The target was a macro domain-containing protein from Aminomonas paucivorans, possibly a single domain of it.

Target sequence: MKIEQRDIVELWQQGETVCVTVSLVFQRKDGSGVMDRGNALAMARTCPDLPQKLGQCIQKGRGEVAFLAPRIIAFFTKPKTCSFELTLPDVVHLYSWDSEVPGNHCRADPVMVARSARQLLKLLDREKLERVYLPVPGVGDGGLEADDIAEALEVLDRDPRVVLVSIRPIPGMETVQAEKTPA

The starting design was a helical minibinder of 73 residues: MKKEKLKKVIKAFSKLKKKFFKKKITEENLKELEKEYRKAKRKYRKEVDKEDFLEIIRDFNNFINVYRYKLNQ

Backbone model:
Amino acid sequence: MKIEQRDIVELWQQGETVCVTVSLVFQRKDGSGVMDRGNALAMARTCPDLPQKLGQCIQKGRGEVAFLAPRIIAFFTKPKTCSFELTLPDVVHLYSWDSEVPGNHCRADPVMVARSARQLLKLLDREKLERVYLPVPGVGDGGLEADDIAEALEVLDRDPRVVLVSIRPIPGMETVQAEKTPA
Amino acid sequence: MKKEKLKKVIKAFSKLKKKFFKKKITEENLKELEKEYRKAKRKYRKEVDKEDFLEIIRDFNNFINVYRYKLNQ
């Protein structure tokens, strides 16, 4: 999987269309979405209205990939909450923990990442976008390994419209240079 | 035959969850859990369809999410 070492805040300031990786969590108090870490925090510091727009997007759009603001696209990676229940096929007894974990504290959901990747492509088709920059979902606090991410993003592999980016090199992924525009 | 491989892989990850569900929740056991999880992923990743494996990873990561949450309370 190939990535460019780029900052989505800088790309957005330069006029590019960027994704921000986010969870489905929003605050009861004012309905704002949670943008408290990583690329989401960086974008929220640059565009202070984004957490409120994210909360509206979650409640309106059922957590589907969509624009939050001009040239800023929400890419959902984490659920609202997660919990655990273990049922074994040949065991009568049910194993469970009765704790619910807020989604922003969860690892990224690789099934949701795959769904968001498909939804992103539909959005690109509908909006006729030729280029978007996606921070690699699931790295760092997202807790996914490179192979997990590669499998979840497989639909993007041969689509030149989506450029994967990270501010840091990612083990298991090839960092490539940004293509220069001819004069 | 695809159903048999999928059941085998699901069972393997379920046994691993059960093993650590029955142990005390500690930093040391979390590190061992993570290590065994990575080994199981390497062993089974190509045994099943990618979509099925993503579901297995989501399910196992939910176990780890709760494990880590309980550890930090």

The site on the target ran from a hydrophobic patch on strands (Phe84, Leu86, Tyr95, Trp97), past Arg107 in a loop and Pro110 and Val111 in a helix, to an acidic stretch (Glu145, Asp147, Asp148, Glu151, Glu154). All structures and outcomes were computed, not measured, with each edit's effect inferred from how the modelled interface was rated. Each variant was built on and compared with the template, the best design so far, which at first was the starting design.

## Variant 1: L54I

Leu54, in the binder's third helix, lay against the target's Glu151 and Ala152. With L54I, the predicted grip on the target loosened greatly. Isoleucine touched Pro110, Val111 and Glu151 but left Ala152, and contacts shifted around the distant hydrophobic patch. Branching closer to the backbone probably changed how the helix sat.

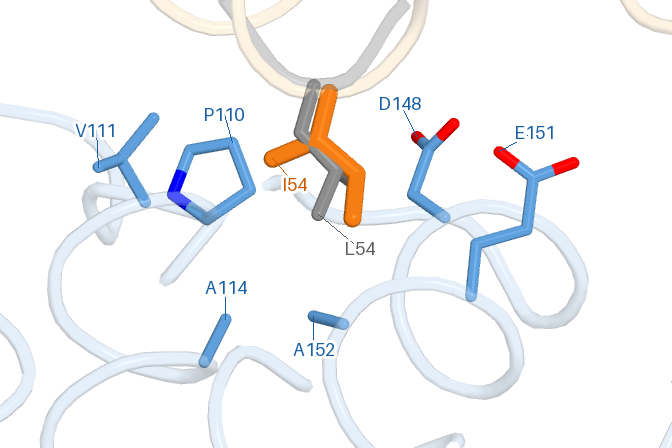
L54I near the target's Pro110, Glu151 and Ala152, with the old side chain gray, the new one orange and target residues blue. Each close-up shows one of several predicted models, with close polar atoms joined by dashes; only those that persist from model to model count as bonds in the text.

## Variant 2: F63W+I64F+K70F

In the third helix, Phe63 met the target's Phe84 and Trp97, Ile64 met Arg107, and Lys70 met Trp97. The combination was predicted to reduce affinity. Trp63 kept only Phe84, Phe64 stayed on Arg107, and Phe70 merely grazed Ser99. Poorer coverage of the target's Trp97 was a plausible cause, though no edit was isolated.

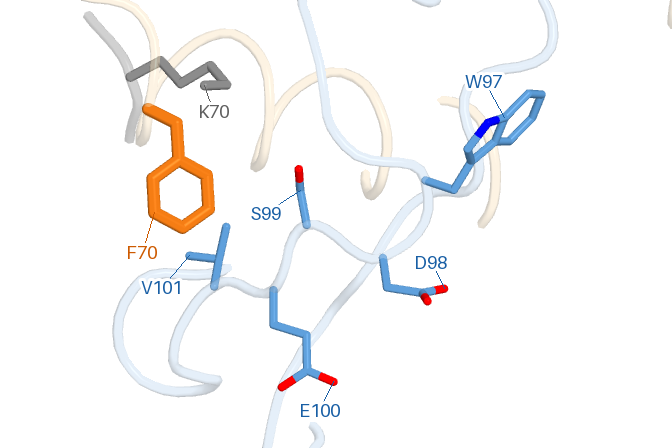
K70F near the target's Trp97 and Ser99.

## Variant 3: R45K+R58W+F63V

The binder's Arg45, in the second helix, formed salt bridges with the target's Asp148 and Glu151. Arg58 paired with Asp109 beside Pro110 and Val111, and Phe63 covered Phe84 and Trp97. The prediction was a probable severe impairment. No reliable placement emerged, perhaps because charge pairing and aromatic packing were disturbed together.

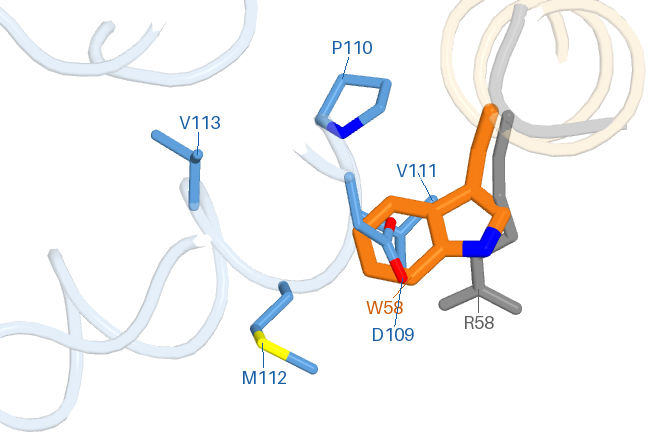
R58W near the target's Asp109, Pro110 and Val111, with the variant laid onto the template's pose.

## Variant 4: K18H

Lys18, in the binder's first helix, only brushed the target's Leu86 and Tyr95. Introduced here, K18H was neutral for predicted binding. Histidine settled against Leu86 and Leu88, but added contact at this edge apparently counted for little, and the edit was not kept.

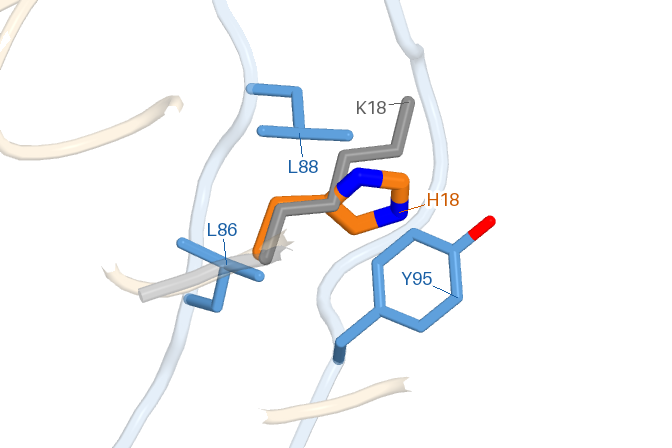
K18H beside the target's Leu86, Leu88 and Tyr95.

## Variant 5: S14A+Y37E+K41G

The binder's Ser14 grazed the target's Leu86 and Leu88, Tyr37 grazed Arg107, and Lys41 formed salt bridges with Glu145 and Asp148. In the model, the variant seemed to bind far less strongly than the template. Its position was uncertain. Removing a positive charge and adding a negative one near the acidic stretch may have hurt, and glycine can also destabilize a helix.

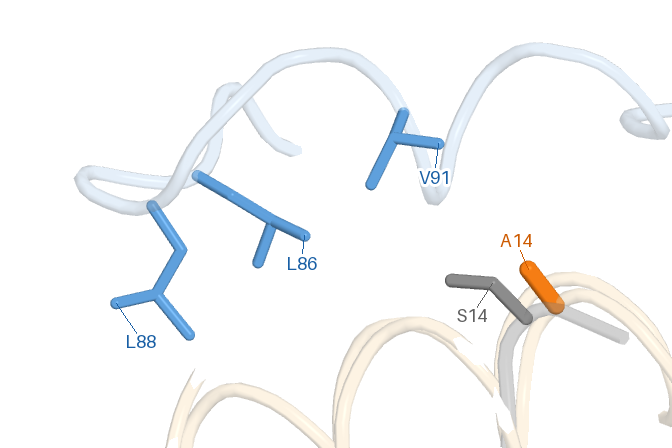
S14A near the target's Leu86, Leu88 and Val91.

## Variant 6: Y37Q+F53K+N61E

The binder's Tyr37 and Phe53 lightly touched the target's Arg107 and Glu151, respectively, while Asn61 hydrogen-bonded to Arg107. Given these edits, the variant was expected to fall far short of the template in binding. The model could not place it with confidence. The two aromatic rings may have supported the binder's own fold, but the contacts did not settle the cause.

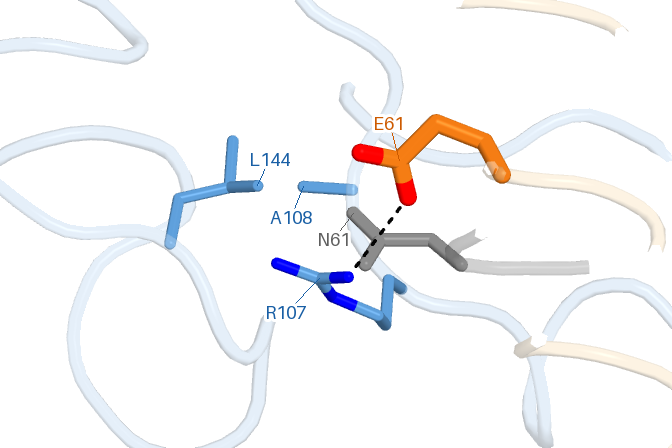
N61E near the target's Arg107, Ala108 and Leu144.

## Variant 7: F21L

Phe21, in the first helix, rested on the target's Phe84, Tyr95 and Trp97. With F21L, the modelled grip neither tightened nor loosened appreciably. Leucine kept Tyr95 and Trp97 but lost Phe84, and the binder's Lys17 left Leu86. A smaller hydrophobic side chain apparently sufficed, although the template retained phenylalanine.

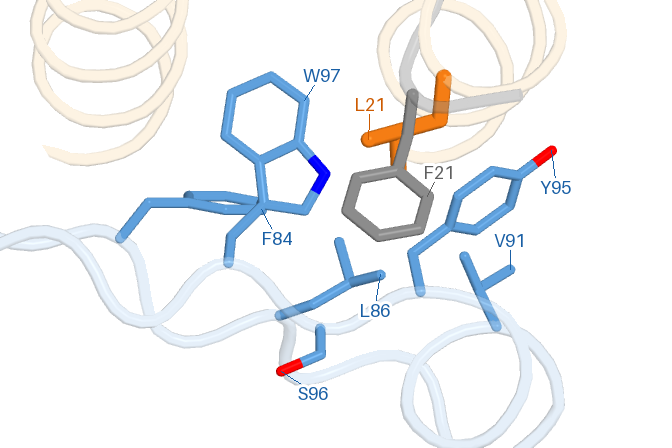
F21L against the target's Phe84, Tyr95 and Trp97.

## Variant 8: S14Y+E34R+R45K

The binder's Ser14 skimmed the target's Leu86 and Leu88, Glu34 paired with Arg107, and Arg45 bridged Asp148 and Glu151. This set was predicted to be strongly affinity-reducing. The binder shifted: Tyr14 found no stable partner, Arg34 paired with Glu145, and Lys45 held only Glu151. The binder's Arg38 and Lys41 gained salt bridges, but Asn61 lost the target's Arg107. The charge reversal may have drawn the binder away from Arg107 toward the acidic stretch.

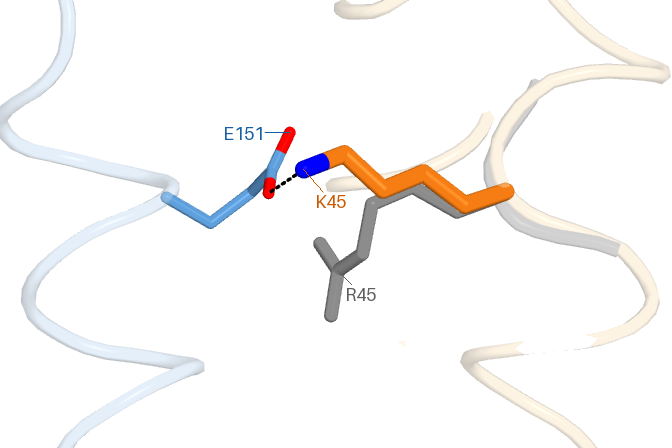
R45K at the target's Glu151, with the old binder laid onto the new pose.

## Variant 9: R45K+F53L+K70N

Besides its salt bridges, the binder's Arg45 lay along the target's Asp147 and Glu151. Phe53 brushed Glu151, and Lys70 rested on Trp97. The computed outcome was a probable impairment of binding. Lys45 paired only with Asp147, Leu53 had no lasting contact, and Asn70 scarcely reached Trp97. Lysine lacks arginine's broad group for spanning neighboring carboxylates, which could have mattered, as could the shorter side chain at position 70.

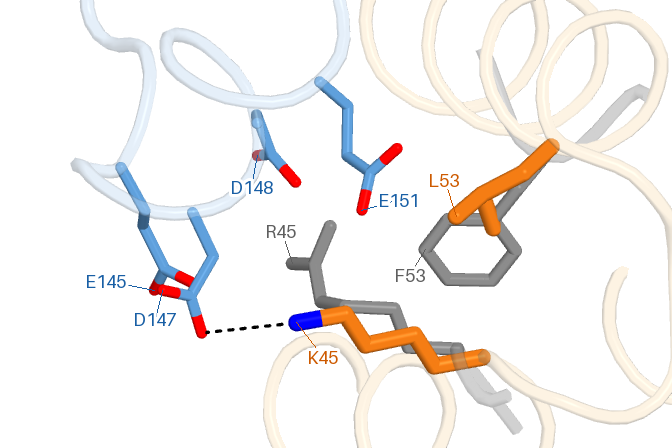
R45K+F53L near the target's Asp147, Asp148 and Glu151.

## Variant 10: R68E

Arg68, late in the third helix, sat close to the target's Arg107, which carried the same charge. Introduced into this binder, R68E was an improvement for predicted binding. Glu68 formed a salt bridge with Arg107, although the binder's Asn61 lost its hydrogen bond to that residue. Relief of the repulsion probably helped, perhaps aided by the new pairing. This variant became the template.

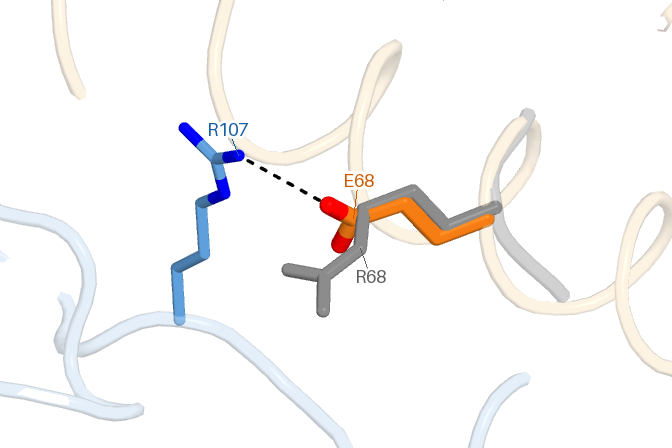
R68E beside the target's Arg107.

## Variant 11: S14A

In the new template, the first helix's Ser14 lightly touched the target's Leu86, Thr87 and Leu88. The S14A variant seemed, by prediction, to bind about as strongly as the template. Alanine still grazed both leucines, while the binder's Lys18 left Leu86. The hydroxyl appeared dispensable, which pointed toward Y37E or K41G as the trouble in variant 5. The template stayed unchanged.

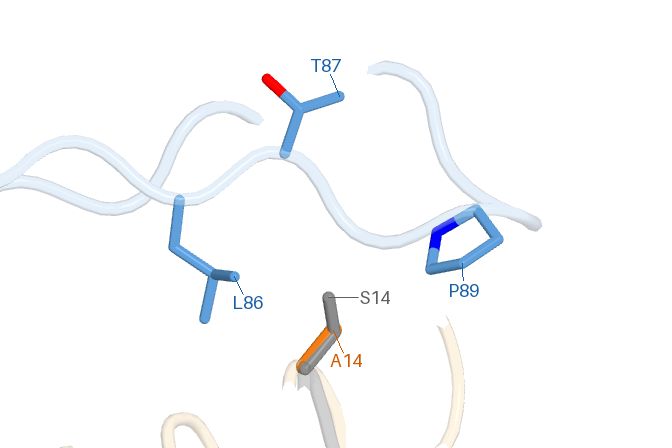
S14A near the target's Leu86, Thr87 and Pro89.

## Variant 12: E34R+R45E+L54S

The binder's Glu34 paired with the target's Arg107, Arg45 paired with Asp148 and Glu151, and Leu54 met Glu151 and Ala152. With these edits, binding was expected to fall well below the template's. No dependable arrangement was found. Both reversals would have set like charges face to face in the template's pose, and serine offered little hydrophobic surface, so any of the edits might have contributed.

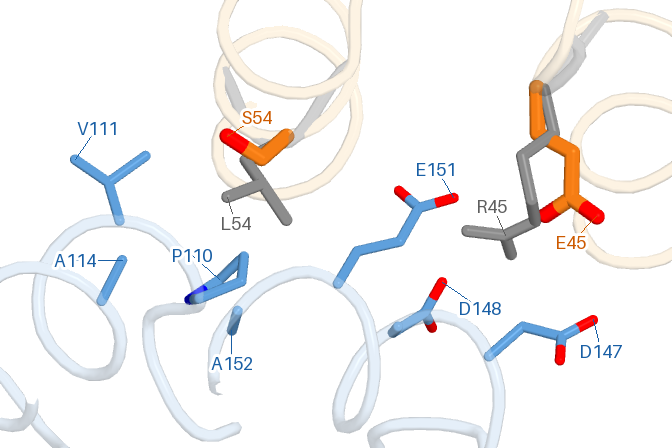
R45E+L54S near the target's Asp148, Glu151 and Ala152, with the variant laid onto the template's pose.

## Variant 13: E55G+E68L+Y69F

Along the third helix, Glu55 touched the target's Val111, Glu68 paired with Arg107, and Tyr69 lay on Val101 and Pro102. The variant's predicted grip was essentially unchanged. Gly55 just grazed Val111, Leu68 had no steady partner, and Phe69 met Ser99 and Val101. Unless the other edits compensated, removing Arg68 had mattered more than gaining its replacement's salt bridge. These edits were not carried forward.

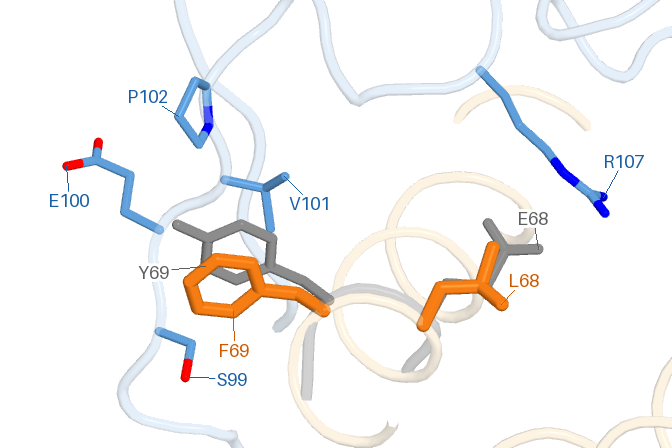
E68L+Y69F near the target's Ser99, Val101, Pro102 and Arg107.

## Variant 14: K18R+R45Y+Y69M

In this template, the binder's Lys18 lay against the target's Leu86 and Leu88, Arg45 bridged Asp148 and Glu151, and Tyr69 covered Val101 and Pro102. The edits were predicted to reduce affinity sharply. The binder's placement became unreliable. Loss of the charge at position 45 was a likely contributor, although loss of the ring at position 69 could not be excluded.

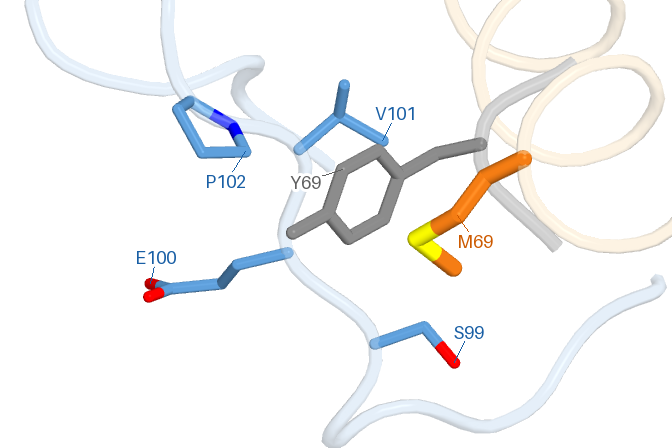
Y69M near the target's Val101 and Pro102.

## Variant 15: K50R

Lys50, early in the third helix, touched the target's Glu151 and formed a salt bridge with Glu154. For predicted binding, K50R was probably a wash. Arginine reproduced the same contacts, suggesting that either long, positive side chain served here. The template kept lysine.

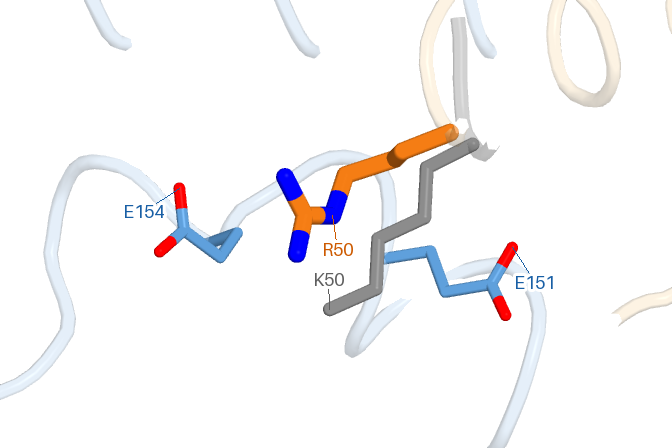
K50R beside the target's Glu151 and Glu154.

## Variant 16: F63I

The ring of the binder's Phe63 contacted both Phe84 and Trp97 of the target. On its own, F63I was a setback for modelled binding. Isoleucine reached only Trp97. The binder's Tyr69 gained His105, but Lys18, Phe21 and Ile25 lost contacts around the hydrophobic patch. Phenylalanine probably had the right shape to span both target rings, which the tryptophan in variant 2 had also failed to do.

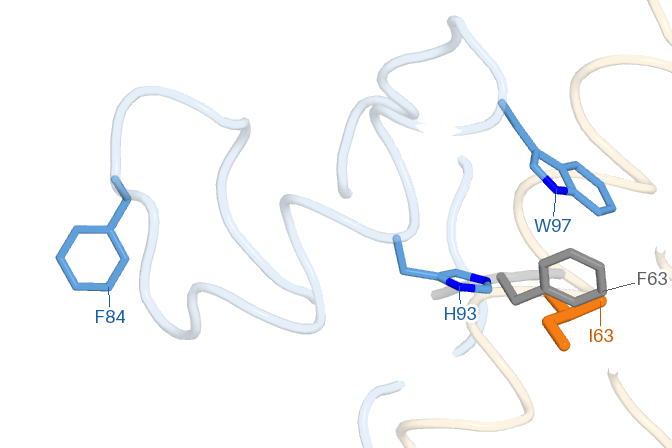
F63I near the target's Phe84 and Trp97.

## Variant 17: I57M+Y67F+Y69W

In the third helix, Ile57 touched the target's Pro110 and Asp148, Tyr67 touched Trp97, and Tyr69 touched Val101 and Pro102. The model suggested that this variant bound more strongly than the template. Met57 and Phe67 kept their predecessors' partners, while Trp69 extended to His105. The binder's Leu54 gained Pro110, although Ile25 left Trp97 and Asn61 no longer lay against Arg107. The larger ring at position 69 may have helped, but no edit could be credited alone. All three were kept.

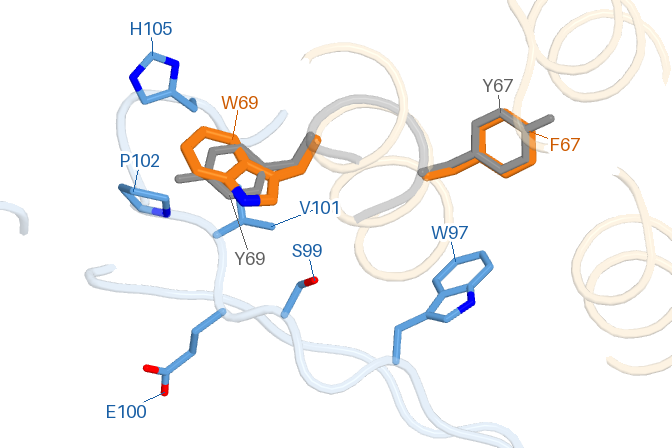
Y67F+Y69W near the target's Trp97, Val101, Pro102 and His105.

## What the predictions favored

The best design overall was variant 17, carrying I57M+Y67F+R68E+Y69W. It had a confidently modelled interface and was predicted to bind better than the starting design.

Final sequence: MKKEKLKKVIKAFSKLKKKFFKKKITEENLKELEKEYRKAKRKYRKEVDKEDFLEIMRDFNNFINVFEWKLNQ

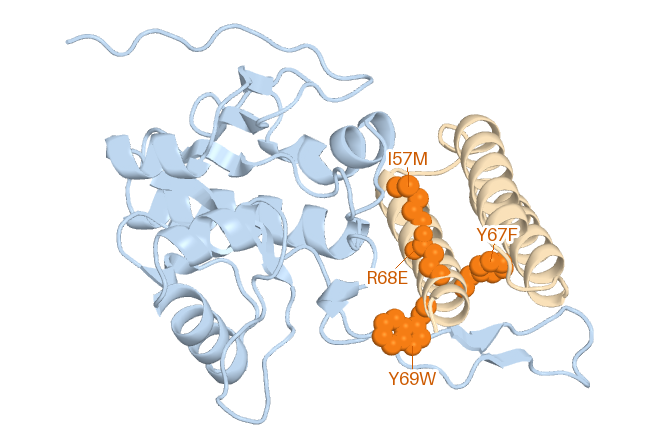
The final complex, with the target pale blue, the binder pale orange and side chains that differ from the start as orange spheres.

At the target's hydrophobic patch, the predictions favored phenylalanine at binder position 63, spanning Phe84 and Trp97. It was flanked by Val66, Phe67, the long chain of Lys70, and phenylalanine or leucine at position 21. Near the target's Pro110 and Ala152, leucine at position 54 was strongly preferred to isoleucine. An aromatic ring at position 69 suited the target's Val101, with tryptophan also reaching His105, though that edit was never tested alone.

The predictions also favored complementary charges. The binder's Lys41, Arg45 and lysine or arginine at position 50 faced the acidic stretch, while Arg58 paired with the target's Asp109. Every variant that replaced Arg45 fared worse, always alongside other edits. Around the target's Arg107, the favored arrangement was Glu34 with glutamate, or possibly a neutral residue, at position 68.

The changes to avoid, on these predictions, were positive charge near the target's Arg107, loss of positive charge opposite its acidic stretch, and reshaping of the binder's Leu54 or Phe63, where even similar hydrophobic side chains fitted less well.